# Reshaping an antibody Fv against a DUF302 protein

The starting design is an antibody Fv modelled against a DUF302 domain-containing protein from Pseudomonadota. Its light chain lies along a helix, while its heavy chain meets a patch of strands and loops.

Target sequence: MRNLILAIILTFGGAMSAMADDIIKVNTNKSVQEALDALEAAVGNAGATVFARVDHAAGAEKVGLTIPANQVLIFGNPALGTPAMQIDPRAGLFLPLKVQAYEDETGQVWLAYEDPKETMDELDEVAKSPVIEKMRGALAKLTSVAAE

Starting design: VH: DVQLQESGPSLVKPSQTLSLTCSVTGDSITSRHWSWIRKFPGNRLEYMGFVTGRGGTDYNPSLKSRISITRDTSKNQYYLDLNSVTTEDTATYYCANRAGTYWGQGTLVTVSA VL: DIVLTQSPATLSVTPGNSVSLSCRASQSIYALVHWYQQKSHESPRLLIKYADILVSGIPSRFSGSGSGTDFTLSINSVETEDFGMYFCQQVYEEIRTFGGGTKLEIK

The two are predicted to dock like this:
Amino acid sequence: MRNLILAIILTFGGAMSAMADDIIKVNTNKSVQEALDALEAAVGNAGATVFARVDHAAGAEKVGLTIPANQVLIFGNPALGTPAMQIDPRAGLFLPLKVQAYEDETGQVWLAYEDPKETMDELDEVAKSPVIEKMRGALAKLTSVAAE
Amino acid sequence: DVQLQESGPSLVKPSQTLSLTCSVTGDSITSRHWSWIRKFPGNRLEYMGFVTGRGGTDYNPSLKSRISITRDTSKNQYYLDLNSVTTEDTATYYCANRAGTYWGQGTLVTVSA
Amino acid sequence: DIVLTQSPATLSVTPGNSVSLSCRASQSIYALVHWYQQKSHESPRLLIKYADILVSGIPSRFSGSGSGTDFTLSINSVETEDFGMYFCQQVYEEIRTFGGGTKLEIK
């Protein structure tokens, strides 16, 4: 992993090397608040359900610490999640889906999510299922809409 | 209402630099990403590159050695510089927001001796 | 290097009939495609974003579908103002590319 991380860090633009990063990022000119508000709307318009919204910067302030803006939206669609869990109940460890909006050290805002193909690759029958590509497509679309 | 207007020369000689201005009204250029697109004779569109609301840029690899996109936030304008033009750079040039919802009217630039 | 292939290059239609325009990507781009219309002497006009989201103000006779590599723009009951060029655009990569276009013309 050490040597492979060095090789991947220099490659951007959506194409991944053989040592693929399981975190996908999308650039936005929106604030973290605006990006996650847009994401919440896109999730609702797609017929999915928002379960929770987490404000990590507000959490940090409760313990006397400061971090840049950082929020997570937790959401799901049983039409995608239930088929995965019917194949292997351990898919429930990785669901519902999550998307983060965060501000990096330069002030650039990103939407980020884990690639379901990478996070569920140990679940052989889920990984072979078409549900993985449907989840990947949904995340790509939702984050692109939100980032716009 | 966001509005975009291209301005610049309609005729440029080979080997010179093509320089265009996009003037934006109705929103700050710091709040969106902004693109340059051109349309060649024969209806082929080419995405040239963009500048972000924070000033980052990225360019089409086919133009990378010749293109520069810059901005002036105090004038609410962004710019295209295309160096070392040839007759093959004759096209209608458009400025647009990156989402593609707002476009300028386009300006025809002819590269001719 | 994502190539978008639009077909047909030219489509002749009698007003009132319905048409479908094809855009095929050289690799999966999920739903990350936009559709534009460009009439003579006008700027491009965004019709559909992200394969199937109708842009506000665009008539409902326009719709989009597809995912992966195959995408379709449909026009139900073509009107005379619909004639012109139609382009798909991939928005999967930072540097976008357009298809070669379909010319919609009167039969």
């Amino acid at each position: 992993m050490r040597n492979l991380i060095l090789a991947i860090i220099l490659t951007f633009g959506g194409a991944m090397s053989a040592m693929a990063d399981d975190i996908i990022k999308v650039n936005t000119n929106k604030s973290v608040q605006e990006a996650l508000d847009a994401l919440e709307a896109a999730v609702g318009n797609a017929g999915a359900t928002v379960f929770a919204r987490v404000d990590h910067a507000a959490g940090a302030e409760k313990v006397g610490l400061t971090i840049p803006a950082n929020q997570v939206l937790i959401f799901g669609n049983p039409a995608l999640g239930t088929p995965a869990m019917q194949i292997d109940p351990r898919a429930g460890l990785f669901l519902p889906l999550k998307v983060q909006a965060y501000e990096d050290e330069t002030g650039q805002v990103w939407l980020a999510y884990e690639d379901p193909k990478e996070t569920m690759d140990e679940l052989d029958e889920v990984a072979k299922s078409p549900v993985i590509e449907k989840m990947r497509g949904a995340l790509a679309k939702l984050t692109s809409v939100a980032a716009e | 209402d966001v509005q975009l207007q291209e301005s610049g020369p309609s005729l440029v000689k080979p080997s010179q630099t093509l320089s265009l201005t996009c003037s934006v009204t109705g929103d700050s250029i710091t709040s969106r990403h902004w693109s340059w697109i051109r349309k060649f004779p024969g209806n082929r569109l080419e995405y040239m590159g963009f500048v972000t609301g924070r000033g980052g840029t990225d360019y089409n690899p086919s133009l990378k050695s010749r293109i520069s996109i810059t901005r002036d936030t105090s004038k609410n304008q962004y710019y295209l510089d295309l160096n070392s033009v040839t007759t093959e750079d004759t096209a209608t040039y458009y400025c647009a927001n990156r989402a593609g919802t707002y476009w300028g009217q386009g300006t025809l630039v002819t590269v001719s001796a | 290097d994502i190539v978008l292939t639009q077909s047909p290059a030219t489509l002749s239609v009698t007003p009132g009939n319905s048409v479908s325009l094809s855009c095929r990507a050289s690799q999966s781009i999920y739903a990350l495609v936009h559709w534009y219309q460009q009439k003579s002497h006008e700027s491009p006009r965004l019709l559909i974003k992200y394969a199937d989201i109708l842009v506000s103000g665009i008539p409902s006779r326009f719709s989009g579908s597809g995912s992966g590599t195959d995408f379709t723009l449909s026009i139900n009951s073509v009107e005379t103002e619909d004639f012109g060029m139609y382009f798909c655009q991939q928005v999967y990569e930072e540097i976008r590319t357009f298809g070669g276009g379909t010319k919609l013309e009167i039969k």

Numbering runs sequentially along each chain. Light Tyr30, Leu32 and Tyr50 cover the target's helix between Arg136 and Val145, and light Asp52 and Lys49 form salt bridges with target Lys141 and Glu148, respectively. Heavy Thr30, Ser31 and His33 gather around target Asn29, while heavy Arg54 reaches target Gly107 and Gln108.

All structures and outcomes here are computed predictions, and none has been tested experimentally.

## Light L32T

Light Leu32, in CDR-L1, rests against target Ala140. What happens with a smaller, polar threonine here?

The substitution is predicted to weaken binding greatly, and the Fv can no longer be placed reliably. Threonine probably lacks the reach and nonpolar surface to cover the alanine.

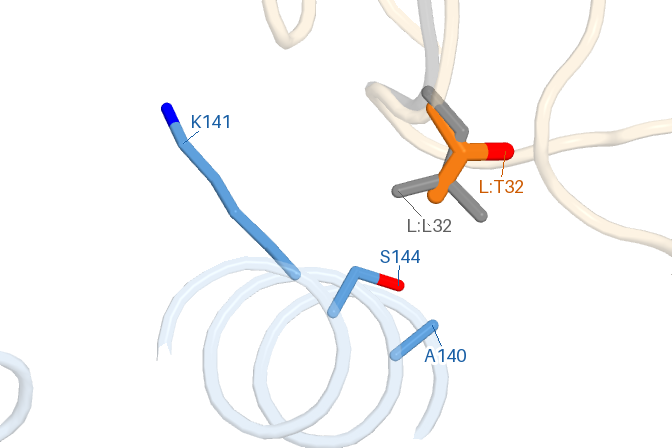
Light L32T beside target Ala140, Lys141 and Ser144, with the old side chain gray, the new one orange and the target's residues blue. The close-ups each come from a single predicted structure, whose polar contacts are dashed; the text follows the consensus of the predictions, so the two can differ.

## Light L54R

Light Leu54, in CDR-L2, has no lasting contact with the target. Does a long, charged arginine make a difference?

Predicted binding is about the same, so leucine stays. Arginine finds no steady partner either, which likely explains the indifference.

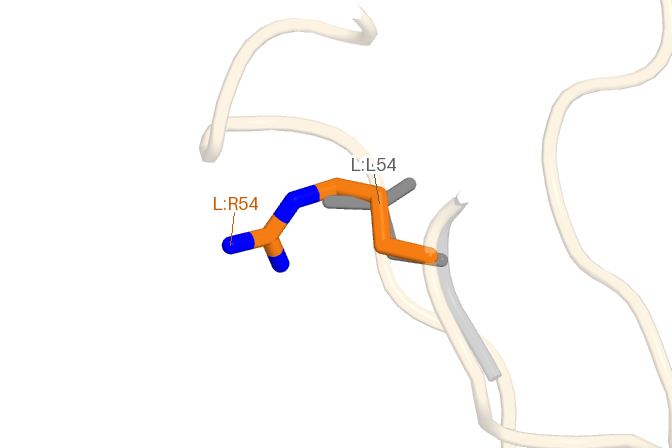
Light L54R, with no target residue near enough to show.

## Heavy R98K

Heavy Arg98, in CDR-H3, makes no consistent target contact in this design. How does lysine, with the same charge, compare?

The predicted effect is neutral, and arginine is kept. Lysine also stays clear of the target.

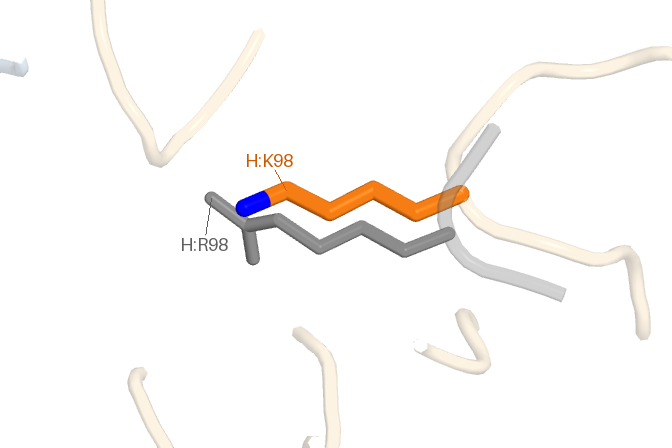
Heavy R98K, with no target residue within drawing range.

## Light Y50K

Light Tyr50, in CDR-L2, lies against target Lys141, Ser144, Val145 and Glu148 and hydrogen-bonds to the Ser144 backbone. What comes of trading its ring for a positive charge?

The trade is computed to be highly unfavorable, leaving no dependable binding geometry. Lysine could in principle pair with the glutamate, but a flexible chain probably cannot replace the ring's broad packing.

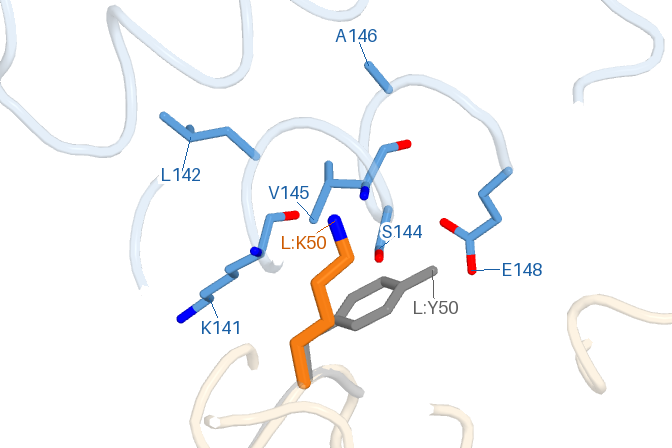
Light Y50K laid onto the earlier design's pose, near target Lys141, Ser144, Val145 and Glu148.

## Heavy G53N

Heavy Gly53, in CDR-H2, only grazes target Asn29. What does adding an amide side chain do?

It is predicted to strengthen binding, and this variant becomes the running best. Heavy Asn53 settles against target Asn29, apparently filling space that glycine leaves empty.

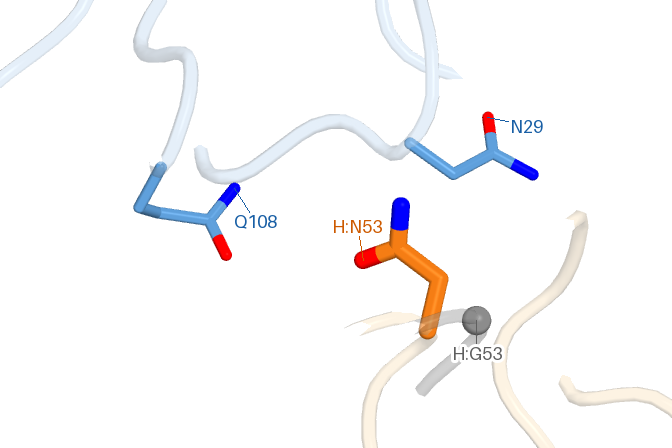
Heavy G53N with target Asn29 and Gln108.

## Light Y50M

Light Tyr50 still spans target Lys141, Ser144, Val145 and Glu148. How does nonpolar methionine fare there?

This variant is expected to be a much weaker binder than the running best, and its placement is uncertain. Hydrophobicity alone seems insufficient, since methionine has neither the flat ring nor the hydroxyl.

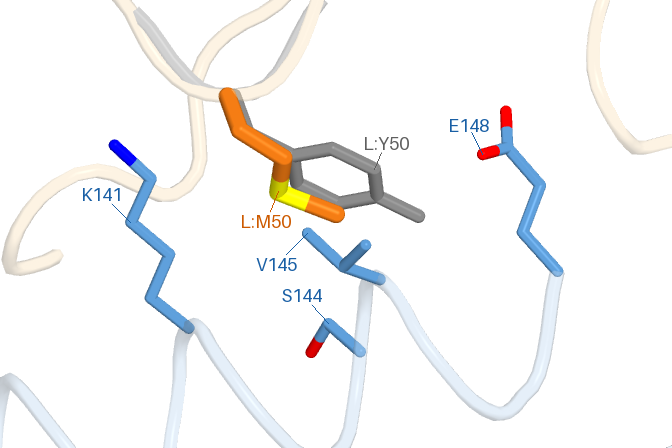
Light Y50M superimposed on the earlier design's pose, with target Lys141, Ser144, Val145 and Glu148.

## Heavy N53G/A99G and light Y92L

Heavy Asn53 touches target Asn29, heavy Ala99 in CDR-H3 touches target Glu148, and light Tyr92 in CDR-L3 has no steady partner. What if all three shrink?

Together they are predicted to destabilize the complex greatly. The Fv shifts, heavy Gly99 loses the glutamate, and light Leu92 remains unengaged. Heavy Gly53, Arg32 and His33 gain hydrogen bonds to target Asn29, so new bonds alone do not ensure a better design. Lost packing may be responsible, though no substitution can be singled out.

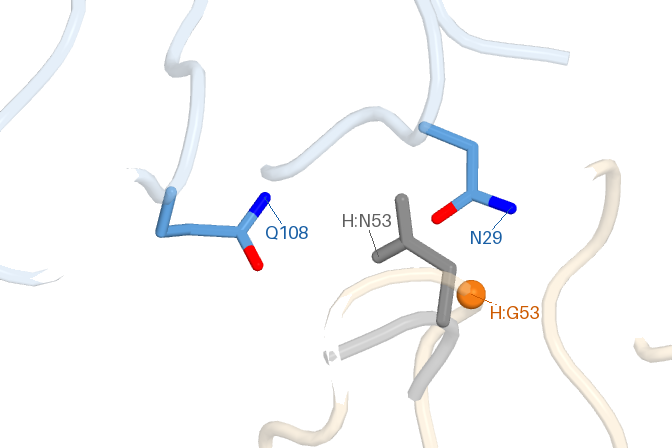
Heavy N53G near target Asn29 and Gln108.

## Heavy H33F

Heavy His33, in CDR-H1, hydrogen-bonds to target Asn27 and leans on Asn29. How does a larger ring without polar atoms compare?

The predicted effect is positive, and heavy Phe33 joins Asn53 in the running best. The ring lies across target Asn27, Thr28 and Asn29. This wider packing plausibly outweighs losing both the hydrogen bond and heavy Arg54's contact with target Gln108.

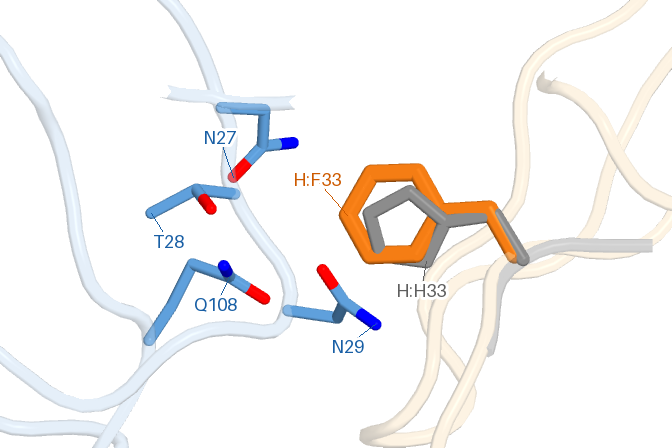
Heavy H33F with target Asn27, Thr28, Asn29 and Gln108.

## Heavy F33N/R54Y and light Y50T

Heavy Phe33 covers target Asn27 through Asn29, and light Tyr50 lies on the helix. Heavy Arg54, in CDR-H2, now touches target Gly107 and hydrogen-bonds to the Thr106 backbone. What follows when both rings become small polar residues and the arginine becomes tyrosine?

The combination is computed to be very unfavorable, and no clear docking emerges. Removing a ring from each patch is a likely cause, although the individual effects cannot be separated.

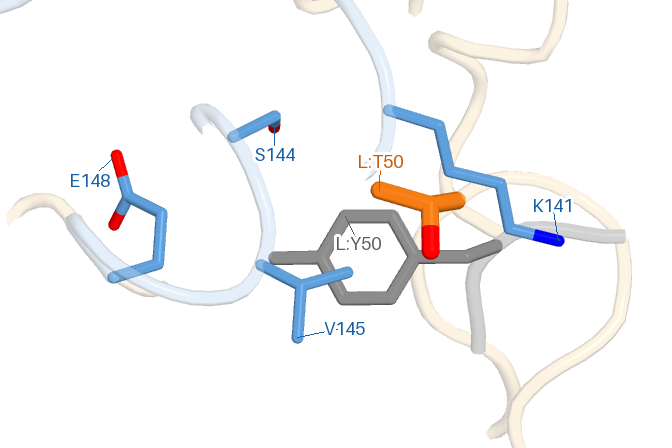
Light Y50T with target Lys141, Ser144, Val145 and Glu148.

## Heavy R32K/N53T and light Y50W

Heavy Arg32, in CDR-H1, brushes target Asn29, while heavy Asn53 rests on that residue and bonds to its backbone. Light Tyr50 retains its helix contacts. What if each gives way to a chemical relative?

The predicted effect is negative, so the running best stands. Heavy Lys32 remains marginal, and heavy Thr53 keeps the packing without the bond. Light Trp50 hydrogen-bonds to target Ser144 and covers Val145 and Glu148, but leaves Lys141. An aromatic ring may help preserve the docking, though any of the three substitutions could carry the cost.

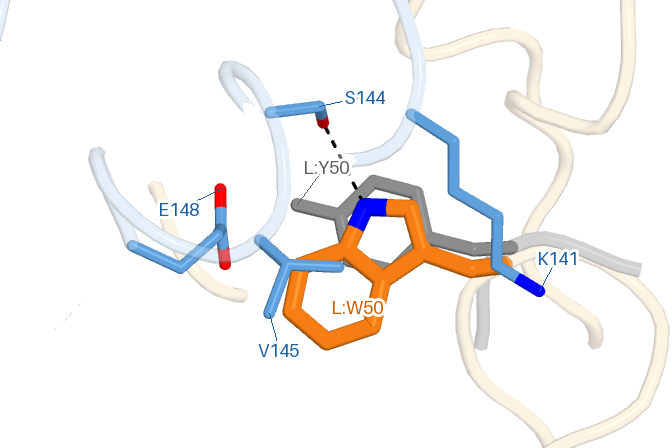
Light Y50W beside target Lys141, Ser144, Val145 and Glu148.

## Heavy R54N

Heavy Arg54 reaches target Gly107 and the Thr106 backbone. Do its length and charge matter?

Predicted binding hardly changes with asparagine, which is not carried forward. It hydrogen-bonds to the target's Gly107 backbone, seemingly an even exchange.

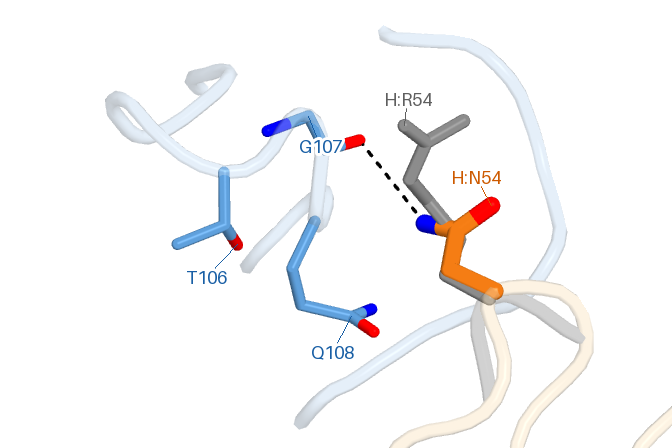
Heavy R54N with target Thr106, Gly107 and Gln108.

## Light L32W

Light Leu32 still sits on target Ala140. What does the much larger tryptophan do?

It is predicted to weaken binding sharply, with no trustworthy placement of the Fv. The indole may crowd the helix, and with the threonine result this suggests a site suited to a medium nonpolar side chain.

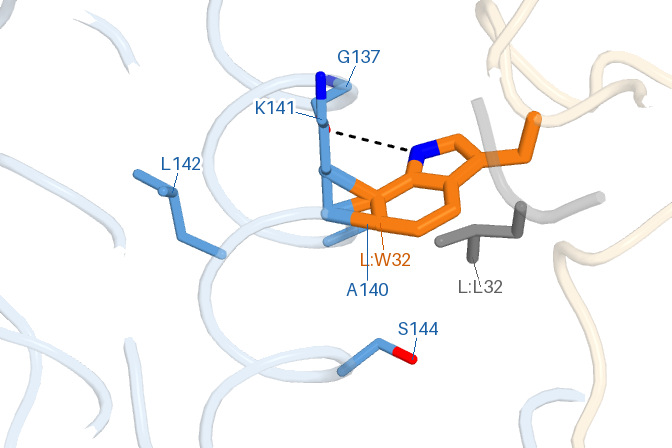
Light L32W near target Gly137, Ala140, Lys141 and Ser144.

## Heavy R54K

Heavy Arg54 contacts target Thr106 and Gly107. What if the charge stays but the guanidinium group goes?

The substitution is computed to be about neutral and is not adopted. Lysine touches target Gly107 without the backbone hydrogen bond, which suggests that bond contributes little.

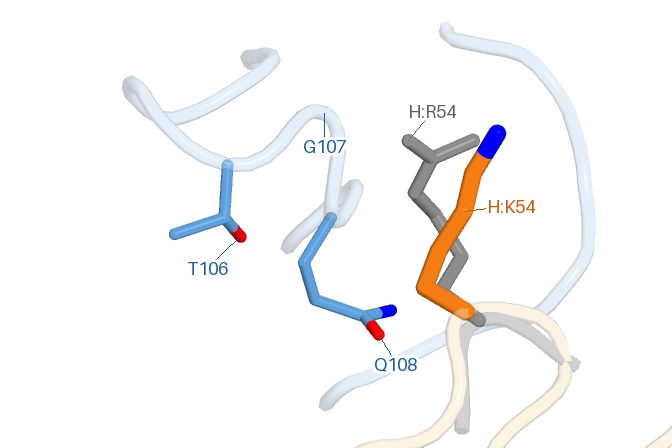
Heavy R54K beside target Thr106, Gly107 and Gln108.

## Heavy N53H/R54I and light Y30F

Heavy Asn53 and Arg54 bond to the backbones of target Asn29 and Thr106. Light Tyr30, in CDR-L1, hydrogen-bonds to target Glu133 and covers Arg136, Gly137 and Ala140. How does a less polar trio fare?

It is predicted to stabilize the complex and becomes the running best. Those hydrogen bonds disappear, but heavy His53 rests on target Asn29, heavy Ile54 meets target Gly107 and Gln108, and light Phe30 keeps the helix packing. Heavy Arg98 also gains a hydrogen bond to target Asn27. Better packing or a lower cost of shedding water may contribute, but the credit belongs to the set.

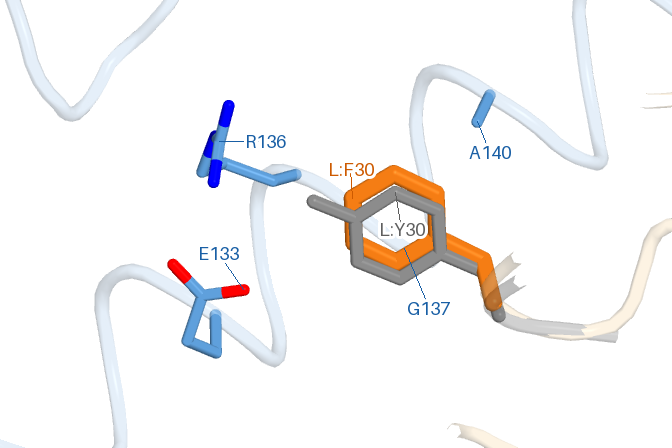
Light Y30F with target Glu133, Arg136, Gly137 and Ala140.

## Light A31L/D52T/R96I

Light Ala31, in CDR-L1, skims target Lys141, with which light Asp52 in CDR-L2 forms a salt bridge. Light Arg96, in CDR-L3, has no persistent target contact. What results from enlarging the alanine and removing both charges?

The variant is expected to be a far weaker binder, with no reliable bound arrangement, and is set aside. Losing the salt bridge or crowding the lysine could explain this. The contacts reveal nothing about light R96I's part.

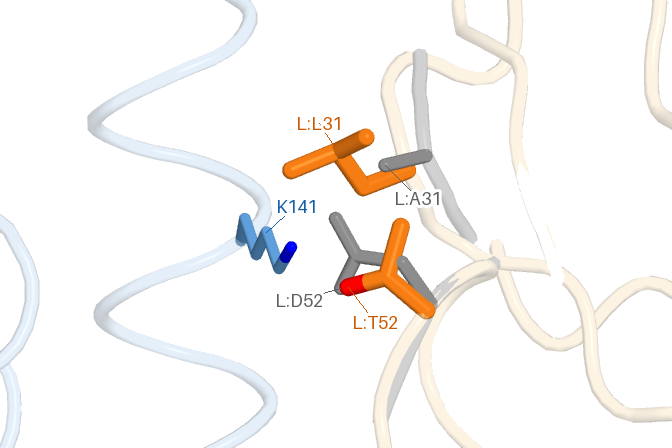
Light A31L/D52T laid onto the earlier design's pose, beside target Lys141.

## Heavy H33F/G53H/R54I and light Y30F together

The best design overall carries these four substitutions. It is expected to be a much stronger binder than the start, and its interface is modelled with confidence.

Final design: VH: DVQLQESGPSLVKPSQTLSLTCSVTGDSITSRFWSWIRKFPGNRLEYMGFVTHIGGTDYNPSLKSRISITRDTSKNQYYLDLNSVTTEDTATYYCANRAGTYWGQGTLVTVSA VL: DIVLTQSPATLSVTPGNSVSLSCRASQSIFALVHWYQQKSHESPRLLIKYADILVSGIPSRFSGSGSGTDFTLSINSVETEDFGMYFCQQVYEEIRTFGGGTKLEIK

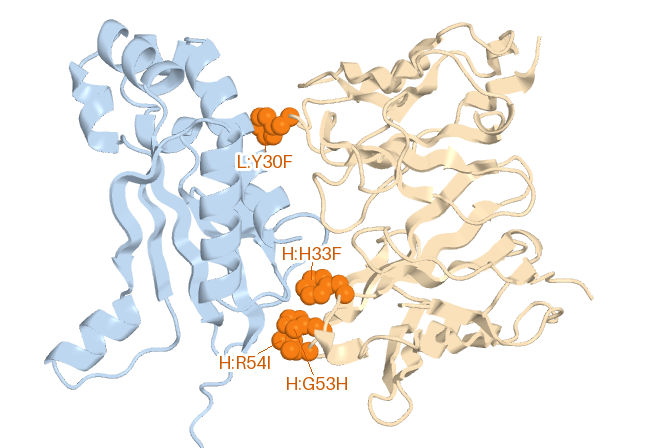
The final complex, with the target pale blue, the binder pale orange and side chains that differ from the start as orange spheres.

Along the target's helix, the predictions favor an aromatic ring at light 30 over Arg136 and Gly137, leucine at light 32 against Ala140, and tyrosine at light 50 across Ser144, Val145 and nearby Glu148. Light Asp52 appears worth keeping opposite target Lys141, though it is never changed alone.

Around target Asn27 through Asn29, they favor phenylalanine at heavy 33 and a side chain that fills the space at heavy 53, such as asparagine or histidine. Heavy Arg98 and light Glu94 add hydrogen bonds to target Asn27. Heavy 54 is tolerant and needs no charge.

The predictions argue against replacing light Tyr50, especially with a nonaromatic residue, against a small polar or very bulky side chain at light 32, and against giving up packing merely to gain hydrogen bonds.